The target was a winged helix DNA-binding domain-containing protein from Brevundimonas.

Target sequence: MTAEPSVDPAFSHRLRTGVMAYLSTAEAADFTELALALAAPNNSLSSHLTRLETAGYIELRRGFLGRKPRTRVVLTVTGRAAWERYLGALG

Starting minibinder sequence: SEEAYRRLIKEYIQVQEILQIVASILDKLRRRISSKSSKKSGKKGKKDSSSSSESNIERLIFILEVVLRRALRYQDKFEESVLELLLKSQ

In silico complex, binder last:
């Protein structure tokens, strides 16, 4: 009773799993940092981040770094708990 | 100057925390690989588990790759901070 009944649909896609893995090791990450680290097209990454935000697992904080717009992606407490459950089920 | 050292210590701690996560993932992989090769795994097959277990190993490897990529970034930051401090001490 490991994968199917407890599989969180947020982690059904490799890119979303990668985002959560990356964020689990950091305070937060910029959108561009995630895109580079995961080799993900911006539109694809944006769509998957929206799915994670809707699940309550991340927050998207829009602001500026100097003059440039910047989106920060922040792992929520709920997202961290969901990630730990997923990771625990894998091993 | 004190701020520079505080930053360096923080960066070092960040690297160590990520390496602990890496160790945890490696331990999960070791357990799954060991379980897969044991005589009981051949008999247990584990609940459609040869396919599911292999998928879990692949997921753990992907996760490890992502976490290692992050660890290297923090290591680079730590090294840059050390170099900056050494150059400023001139």
């Amino acid at each position: 009773m490991t994968a199917e009944p407890s599989v969180d649909p947020a982690f059904s896609h490799r890119l979303r799993t990668g985002v959560m893995a990356y964020l689990s090791t950091a305070e937060a990450a910029d959108f561009t940092e995630l895109a580079l680290a995961l080799a993900a097209p911006n539109n694809s990454l944006s769509s998957h981040l929206t799915r994670l935000e809707t699940a309550g697992y991340i927050e998207l904080r829009r602001g500026f770094l100097g003059r440039k717009p910047r989106t920060r992606v922040v792992l929520t407490v709920t997202g961290r708990a969901a990630w730990e459950r997923y990771l625990g089920a894998l091993g | 100057s004190e701020e520079a050292y505080r930053r360096l210590i923080k960066e070092y701690i960040q690297v160590q925390e990520i390496l602990q996560i890496v160790a945890s993932i490696l331990d999960k992989l070791r357990r799954r690989i060991s379980s897969k090769s044991s005589k009981k795994s051949g008999k247990k097959g584990k609940k459609d588990s040869s396919s599911s277990s292999e998928s879990n190993i692949e997921r753990l490897i992907f996760i490890l790759e992502v976490v290692l990529r992050r660890a290297l970034r923090y290591q680079d930051k730590f090294e840059e901070s050390v170099l900056e401090l050494l150059l400023k001490s001139q």

All structures and effects on binding are a prediction model's estimates, presumably reasonable but never measured.

## Mutant 1

Val66→Met, Val67→Ile and Arg70→Lys altered binder helix 3. Val66 had rested against target Ala21, Tyr22 and Leu38, and Val67 against target Thr25, while Arg70 had hydrogen-bonded to target Tyr22 and formed a salt bridge with Glu33. The mutant scored far below the starting design, which remained the baseline. No reliable complex emerged. The larger side chains at 66 and 67 may have crowded the interface, but no substitution was isolated.

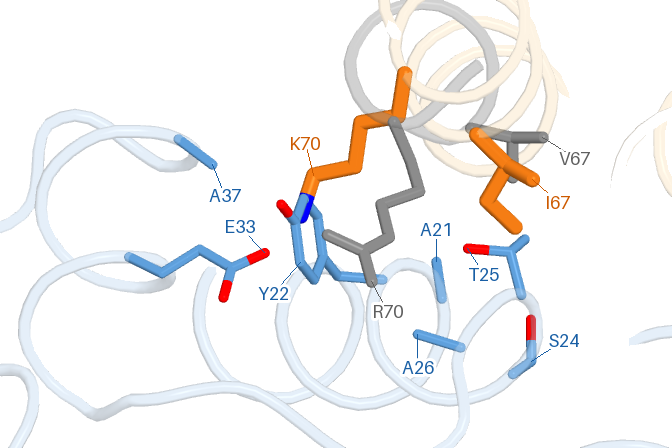
Arg70→Lys and Val67→Ile overlaid on the baseline pose near target Tyr22, Thr25 and Glu33, with old side chains gray, new ones orange and target residues blue. These views use one predicted model apiece and draw its polar contacts as dashes; the discussion ignores those that don't recur across predictions.

## Mutant 2

Ile21→Arg replaced a helix 1 residue that had touched target Thr25. Predicted binding was far worse than the baseline's, and the binder could not be placed with confidence. A long, charged side chain probably suited the threonine's methyl group less well than isoleucine did.

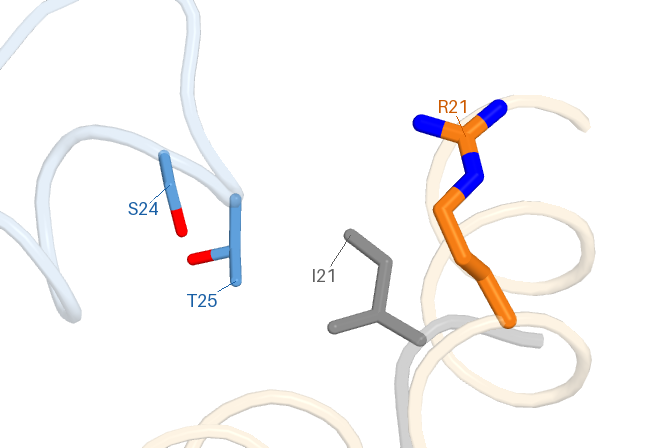
Ile21→Arg overlaid on the baseline pose near target Ser24 and Thr25.

## Mutant 3

Ile18→Thr changed the other helix 1 residue lying against target Thr25. It greatly underperformed the baseline in silico and gave no dependable pose. Threonine is branched like isoleucine but smaller and polar, suggesting that hydrophobic bulk mattered here.

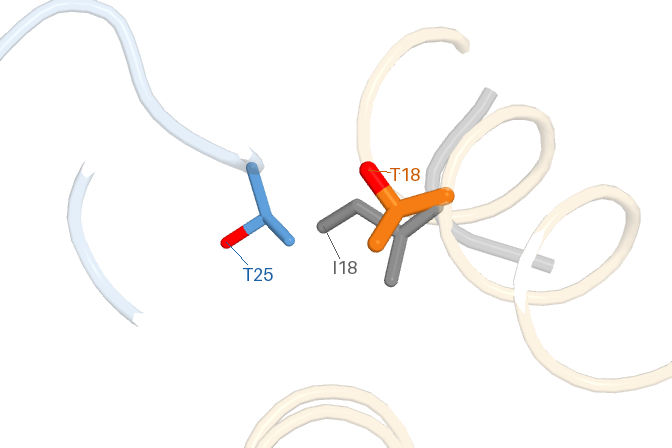
Ile18→Thr overlaid on the baseline pose beside target Thr25.

## Mutant 4

Arg32→Leu in helix 1 accompanied Arg59→Met and Val66→Arg in helix 3. Arg32 had hydrogen-bonded to the backbone of target Ala89 and Leu90, Arg59 had touched Leu90, and Val66 had met target Ala21, Tyr22 and Leu38. The modelled interaction became much weaker, with no credible arrangement of the chains. Burying a charge at 66 was a plausible cause, although leucine at 32 also lacked arginine's hydrogen-bond donors.

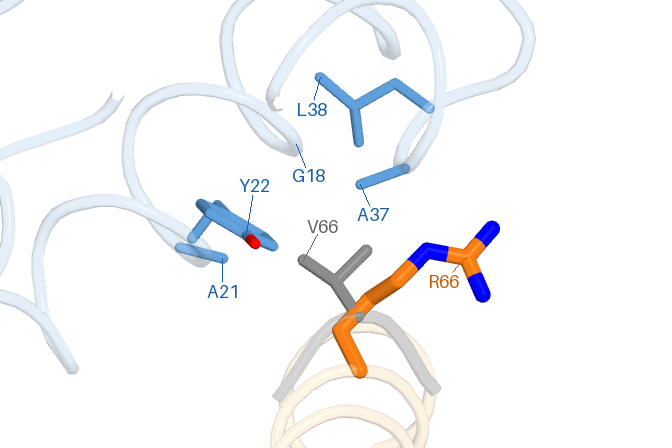
Val66→Arg overlaid on the baseline pose near target Ala21, Tyr22 and Leu38.

## Mutant 5

Val22→Ala shortened a helix 1 residue with no consistent target contact. The mutant outperformed the starting design in silico and became the baseline. Ala22 likewise made no lasting contact, while binder Arg70 moved its hydrogen bond from the side chain of target Tyr22 to its backbone. The contacts did not clearly explain the gain; alanine's greater helix propensity may have helped the binder's fold.

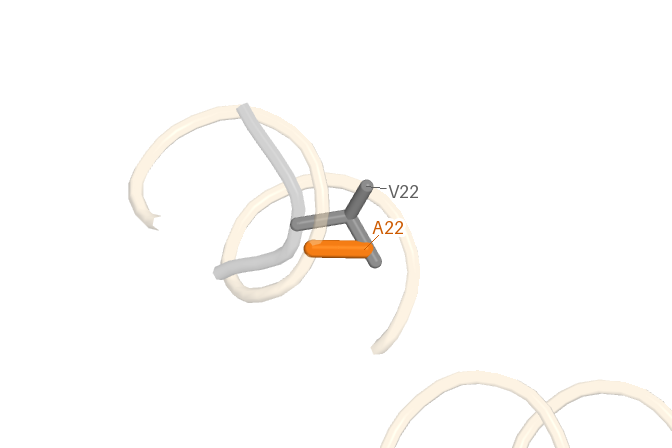
Val22→Ala, with no target residue close enough to be drawn.

## Mutant 6

Lys28→Tyr in helix 1 was combined with Asn56→Leu and Phe62→Asp in helix 3. Lys28 had touched target Gly91, Asn56 had touched target Leu90, and Phe62 had covered target Arg14 and Gly18. The combination scored far below the baseline, and its placement was uncertain. Losing the aromatic ring may have uncovered the surface at Gly18, though the other substitutions could have contributed.

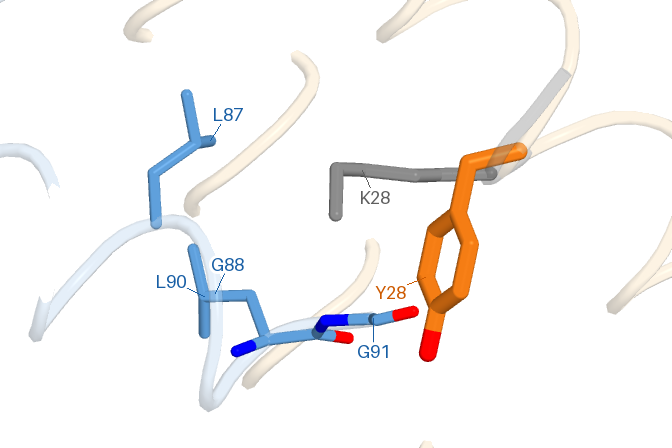
Lys28→Tyr overlaid on the baseline pose near target Leu87, Leu90 and Gly91.

## Mutant 7

This mutant carried Lys28→His, Glu58→Tyr and Arg59→Val. Lys28 had contacted target Gly91, Glu58 in helix 3 had no regular partner, and Arg59 had hydrogen-bonded to target Tyr86 and touched Leu90. It was predicted to bind worse than the baseline. His28 lay against target Leu87 and bonded to its backbone, Tyr58 grazed target Arg14, and Val59 retained only Leu90. Losing the Tyr86 bond, along with binder Ile63's contact with Leu87, may have contributed, but the cause remained unclear.

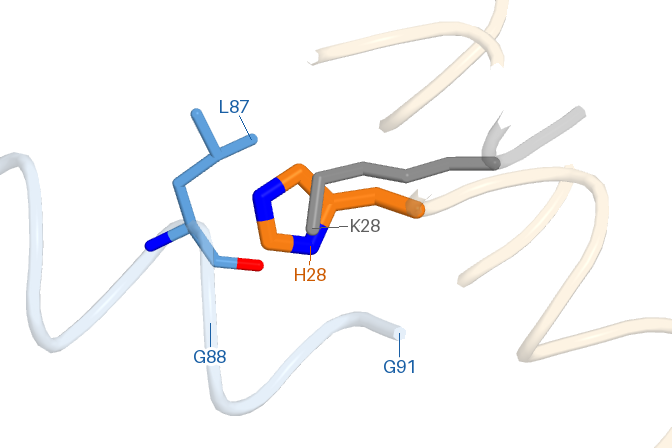
Lys28→His near target Leu87, Gly88 and Gly91.

## Mutant 8

Ile18→Thr was joined by Glu58→Lys and Arg70→Leu. Ile18 had touched target Thr25, and Glu58 nothing consistently. Arg70 had leaned on target Tyr22, bonded to the backbone of Tyr22 and Ala28, and paired with Glu33. In silico, the mutant underperformed the baseline by a wide margin, yielding no trustworthy complex. Ile18→Thr could have sufficed, as in mutant 3, and leucine could not reproduce Arg70's polar bonds.

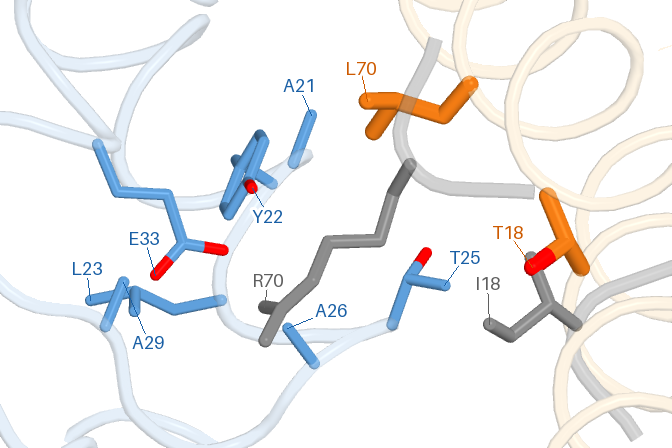
Arg70→Leu and Ile18→Thr near target Tyr22, Thr25 and Glu33.

## Mutant 9

Arg32→Asp, Arg59→Leu and Arg70→Lys replaced three binder arginines. Arg32 had bonded to the backbone of target Leu90, Arg59 had engaged target Tyr86 and Leu90, and Arg70 had reached target Tyr22, Ala28 and Glu33. The modelled interaction weakened relative to the baseline. Asp32 only brushed target Leu90 and Gly91, and Leu59 met target Arg14. Lys70 kept the Tyr22 contacts and bonded to target Thr25, but lacked the salt bridge. Aspartate cannot donate hydrogen bonds to backbone carbonyls, which may explain part of the decline.

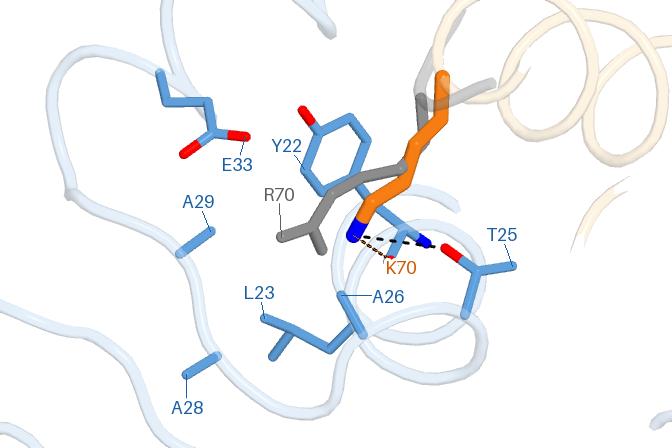
Arg70→Lys near target Tyr22, Thr25, Ala28 and Glu33.

## Mutant 10

Leu60→Val altered a helix 3 residue that had sat against target Leu90. It scored far below the baseline, and no well-defined binding mode remained. Valine's shorter reach or lower helix propensity was probably responsible.

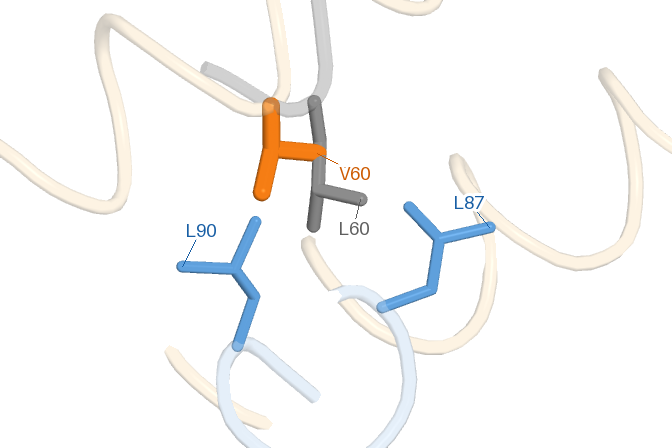
Leu60→Val near target Leu87 and Leu90.

## Mutant 11

Asn56→Arg, Arg59→Thr and Arg70→Lys all lay in helix 3. Asn56 and Arg59 had touched target Leu90, with Arg59 also bonding to target Tyr86, and Arg70 had engaged target Tyr22, Ala28 and Glu33. The mutant was predicted to bind better and became the baseline, retaining Val22→Ala. Arg56 and Thr59 both contacted Leu90, Lys70 lay against target Tyr22 and Thr25 and hydrogen-bonded to each, and binder Phe62 gained target Thr17. These new contacts may have helped, but Arg70→Lys also appeared in mutants 1 and 9, so credit belonged to the combination. The Tyr86 bond and binder Ile63's contact with target Leu87 were lost here too, so neither seemed essential.

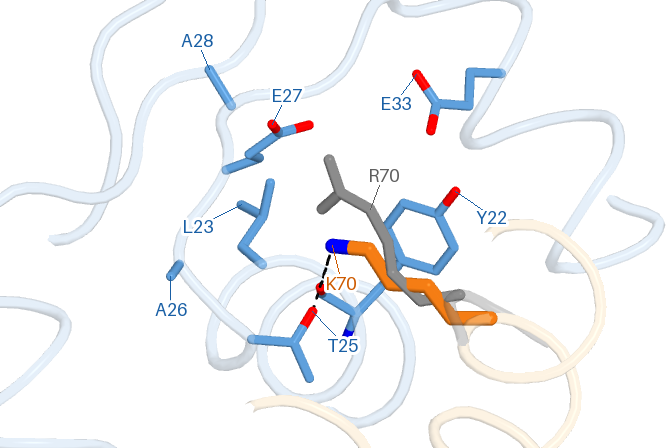
Arg70→Lys near target Tyr22, Thr25 and Glu33.

## Mutant 12

Ile18→Thr, Val66→Met and Arg73→His were introduced together. Ile18 had touched target Thr25, Val66 had met target Ala21, Tyr22 and Leu38, and Arg73 in helix 3 had bonded to Tyr22 and formed a salt bridge with target Glu33. The result scored far below the new baseline. Thr18 still touched Thr25, Met66 exchanged Tyr22 for target Gly18, and His73 hydrogen-bonded to Glu33 without a salt bridge. Binder Val67 lost Thr25, and Lys70 lost both hydrogen bonds. Methionine may have displaced helix 3, although Ile18→Thr had already been damaging alone.

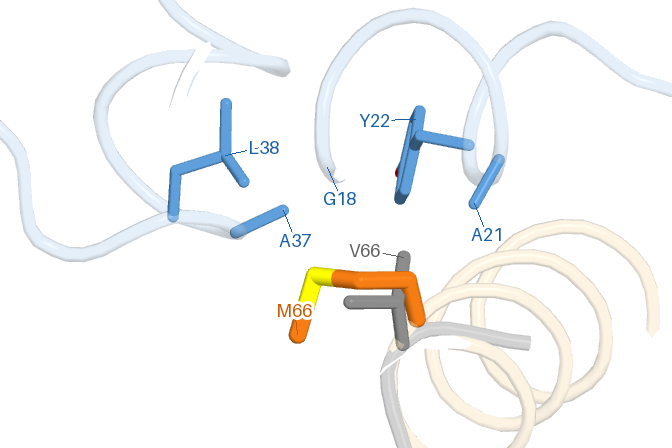
Val66→Met near target Gly18, Ala21, Tyr22 and Leu38.

## Mutant 13

Phe62→Gln replaced the ring that had covered target Arg14, Thr17 and Gly18. The modelled interaction became far weaker than the baseline's, leaving the binder without a reliable position. Glycine leaves a shallow hollow on a helix, which a flat hydrophobic ring probably filled better than a flexible amide.

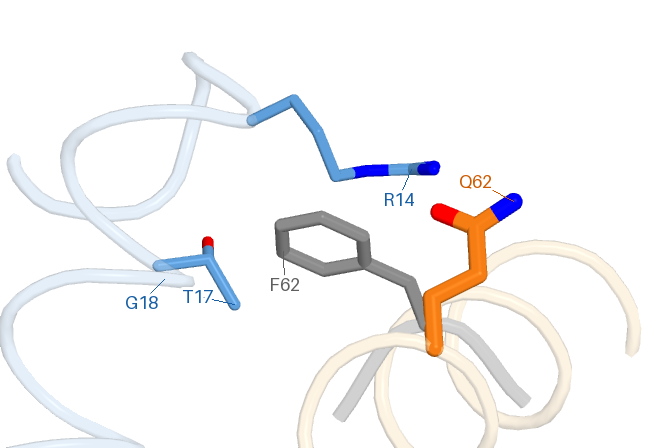
Phe62→Gln overlaid on the baseline pose near target Arg14, Thr17 and Gly18.

## Mutant 14

Leu60→Phe enlarged a side chain that had rested on target Leu90. This mutant underperformed the baseline in silico. Phe60 reached both Leu90 and Gly91 of the target, while binder Lys28 lost Gly91. Together with mutant 10, this suggested a site sized for leucine, where a ring intruded on its neighbor.

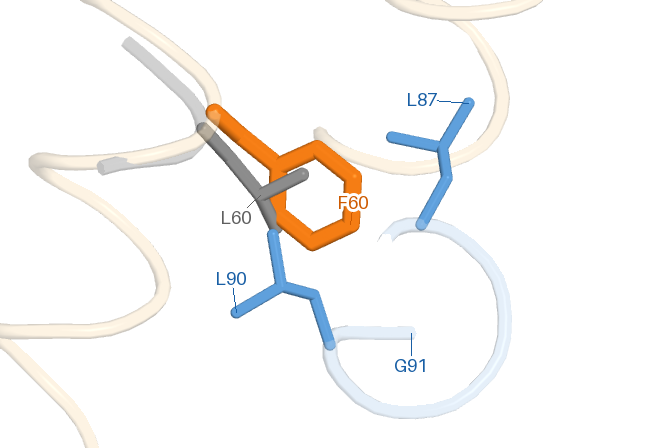
Leu60→Phe near target Leu87, Leu90 and Gly91.

## Mutant 15

Arg32→Leu was combined with Val66→Lys and Lys70→Glu. Arg32 had bonded to the backbone of target Leu90, Val66 had touched target Ala21, Tyr22 and Leu38, and Lys70 had bonded to target Tyr22 and Thr25. Predicted binding was much worse than the baseline's, and no convincing complex formed. Possible causes included the missing donor at 32, a charge on the hydrophobic patch, and repulsion between binder Glu70 and target Glu33.

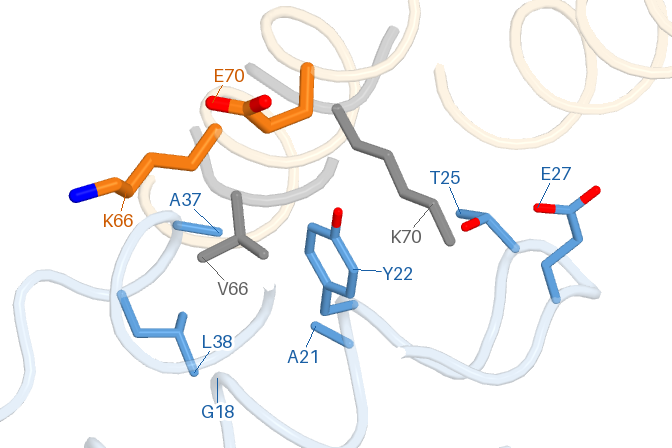
Val66→Lys and Lys70→Glu overlaid on the baseline pose near target Ala21, Tyr22, Thr25 and Leu38.

## Mutant 16

Glu17→Arg in helix 1 accompanied Arg73→His and Ser81→Asp in helix 3. Only Arg73 had consistently contacted the target, at Tyr22 and Glu33. The mutant scored below the baseline. His73 scarcely reached Glu33, and Arg17 and Asp81 found no regular partner. Binder Arg69 gained a bond to the backbone of target Ala37, while Phe62 lost target Thr17. The missing salt bridge was a likely cause, though it was not tested alone.

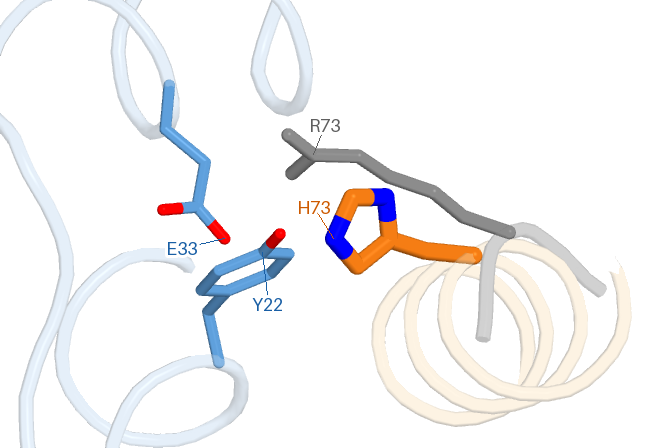
Arg73→His near target Tyr22 and Glu33.

## Final design and target preferences

Mutant 11 was the best design overall and was predicted to bind better than the start. It carried Val22→Ala, Asn56→Arg, Arg59→Thr and Arg70→Lys, and its interface was modelled with confidence.

Final sequence: SEEAYRRLIKEYIQVQEILQIAASILDKLRRRISSKSSKKSGKKGKKDSSSSSESRIETLIFILEVVLRKALRYQDKFEESVLELLLKSQ

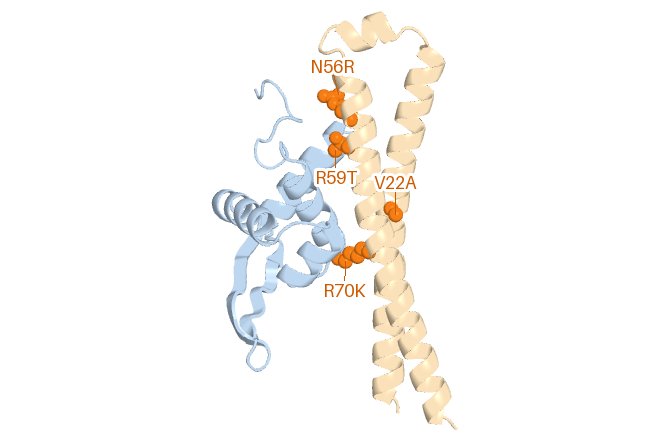
The whole final complex, with the target pale blue, the binder pale orange and side chains differing from the start as orange spheres.

The predictions favored a closely fitted hydrophobic core. Binder Ile18, Ile21 and Val67 surrounded target Thr25, aromatic Phe62 covered target Arg14, Thr17 and Gly18, and Ile63 met target Thr17 and Trp83. Compact Val66 fitted target Ala21, Tyr22 and Leu38, and medium-sized Leu60 fitted target Leu90.

Around this core, they favored positively charged binder residues: Lys28 and Arg32 at the target's C-terminal end, Lys70 at target Tyr22 and Thr25 (adopted together with Arg56 and Thr59), and Arg73 at target Glu33. Away from the interface, alanine was preferred to valine at binder position 22.

Single substitutions argued against polar or charged side chains at binder positions 18, 21 and 62, and against shrinking or enlarging Leu60. Less directly, combined substitutions argued against large or charged residues at 66, leucine or glutamate at 70, and removal of the arginines at 32 and 73.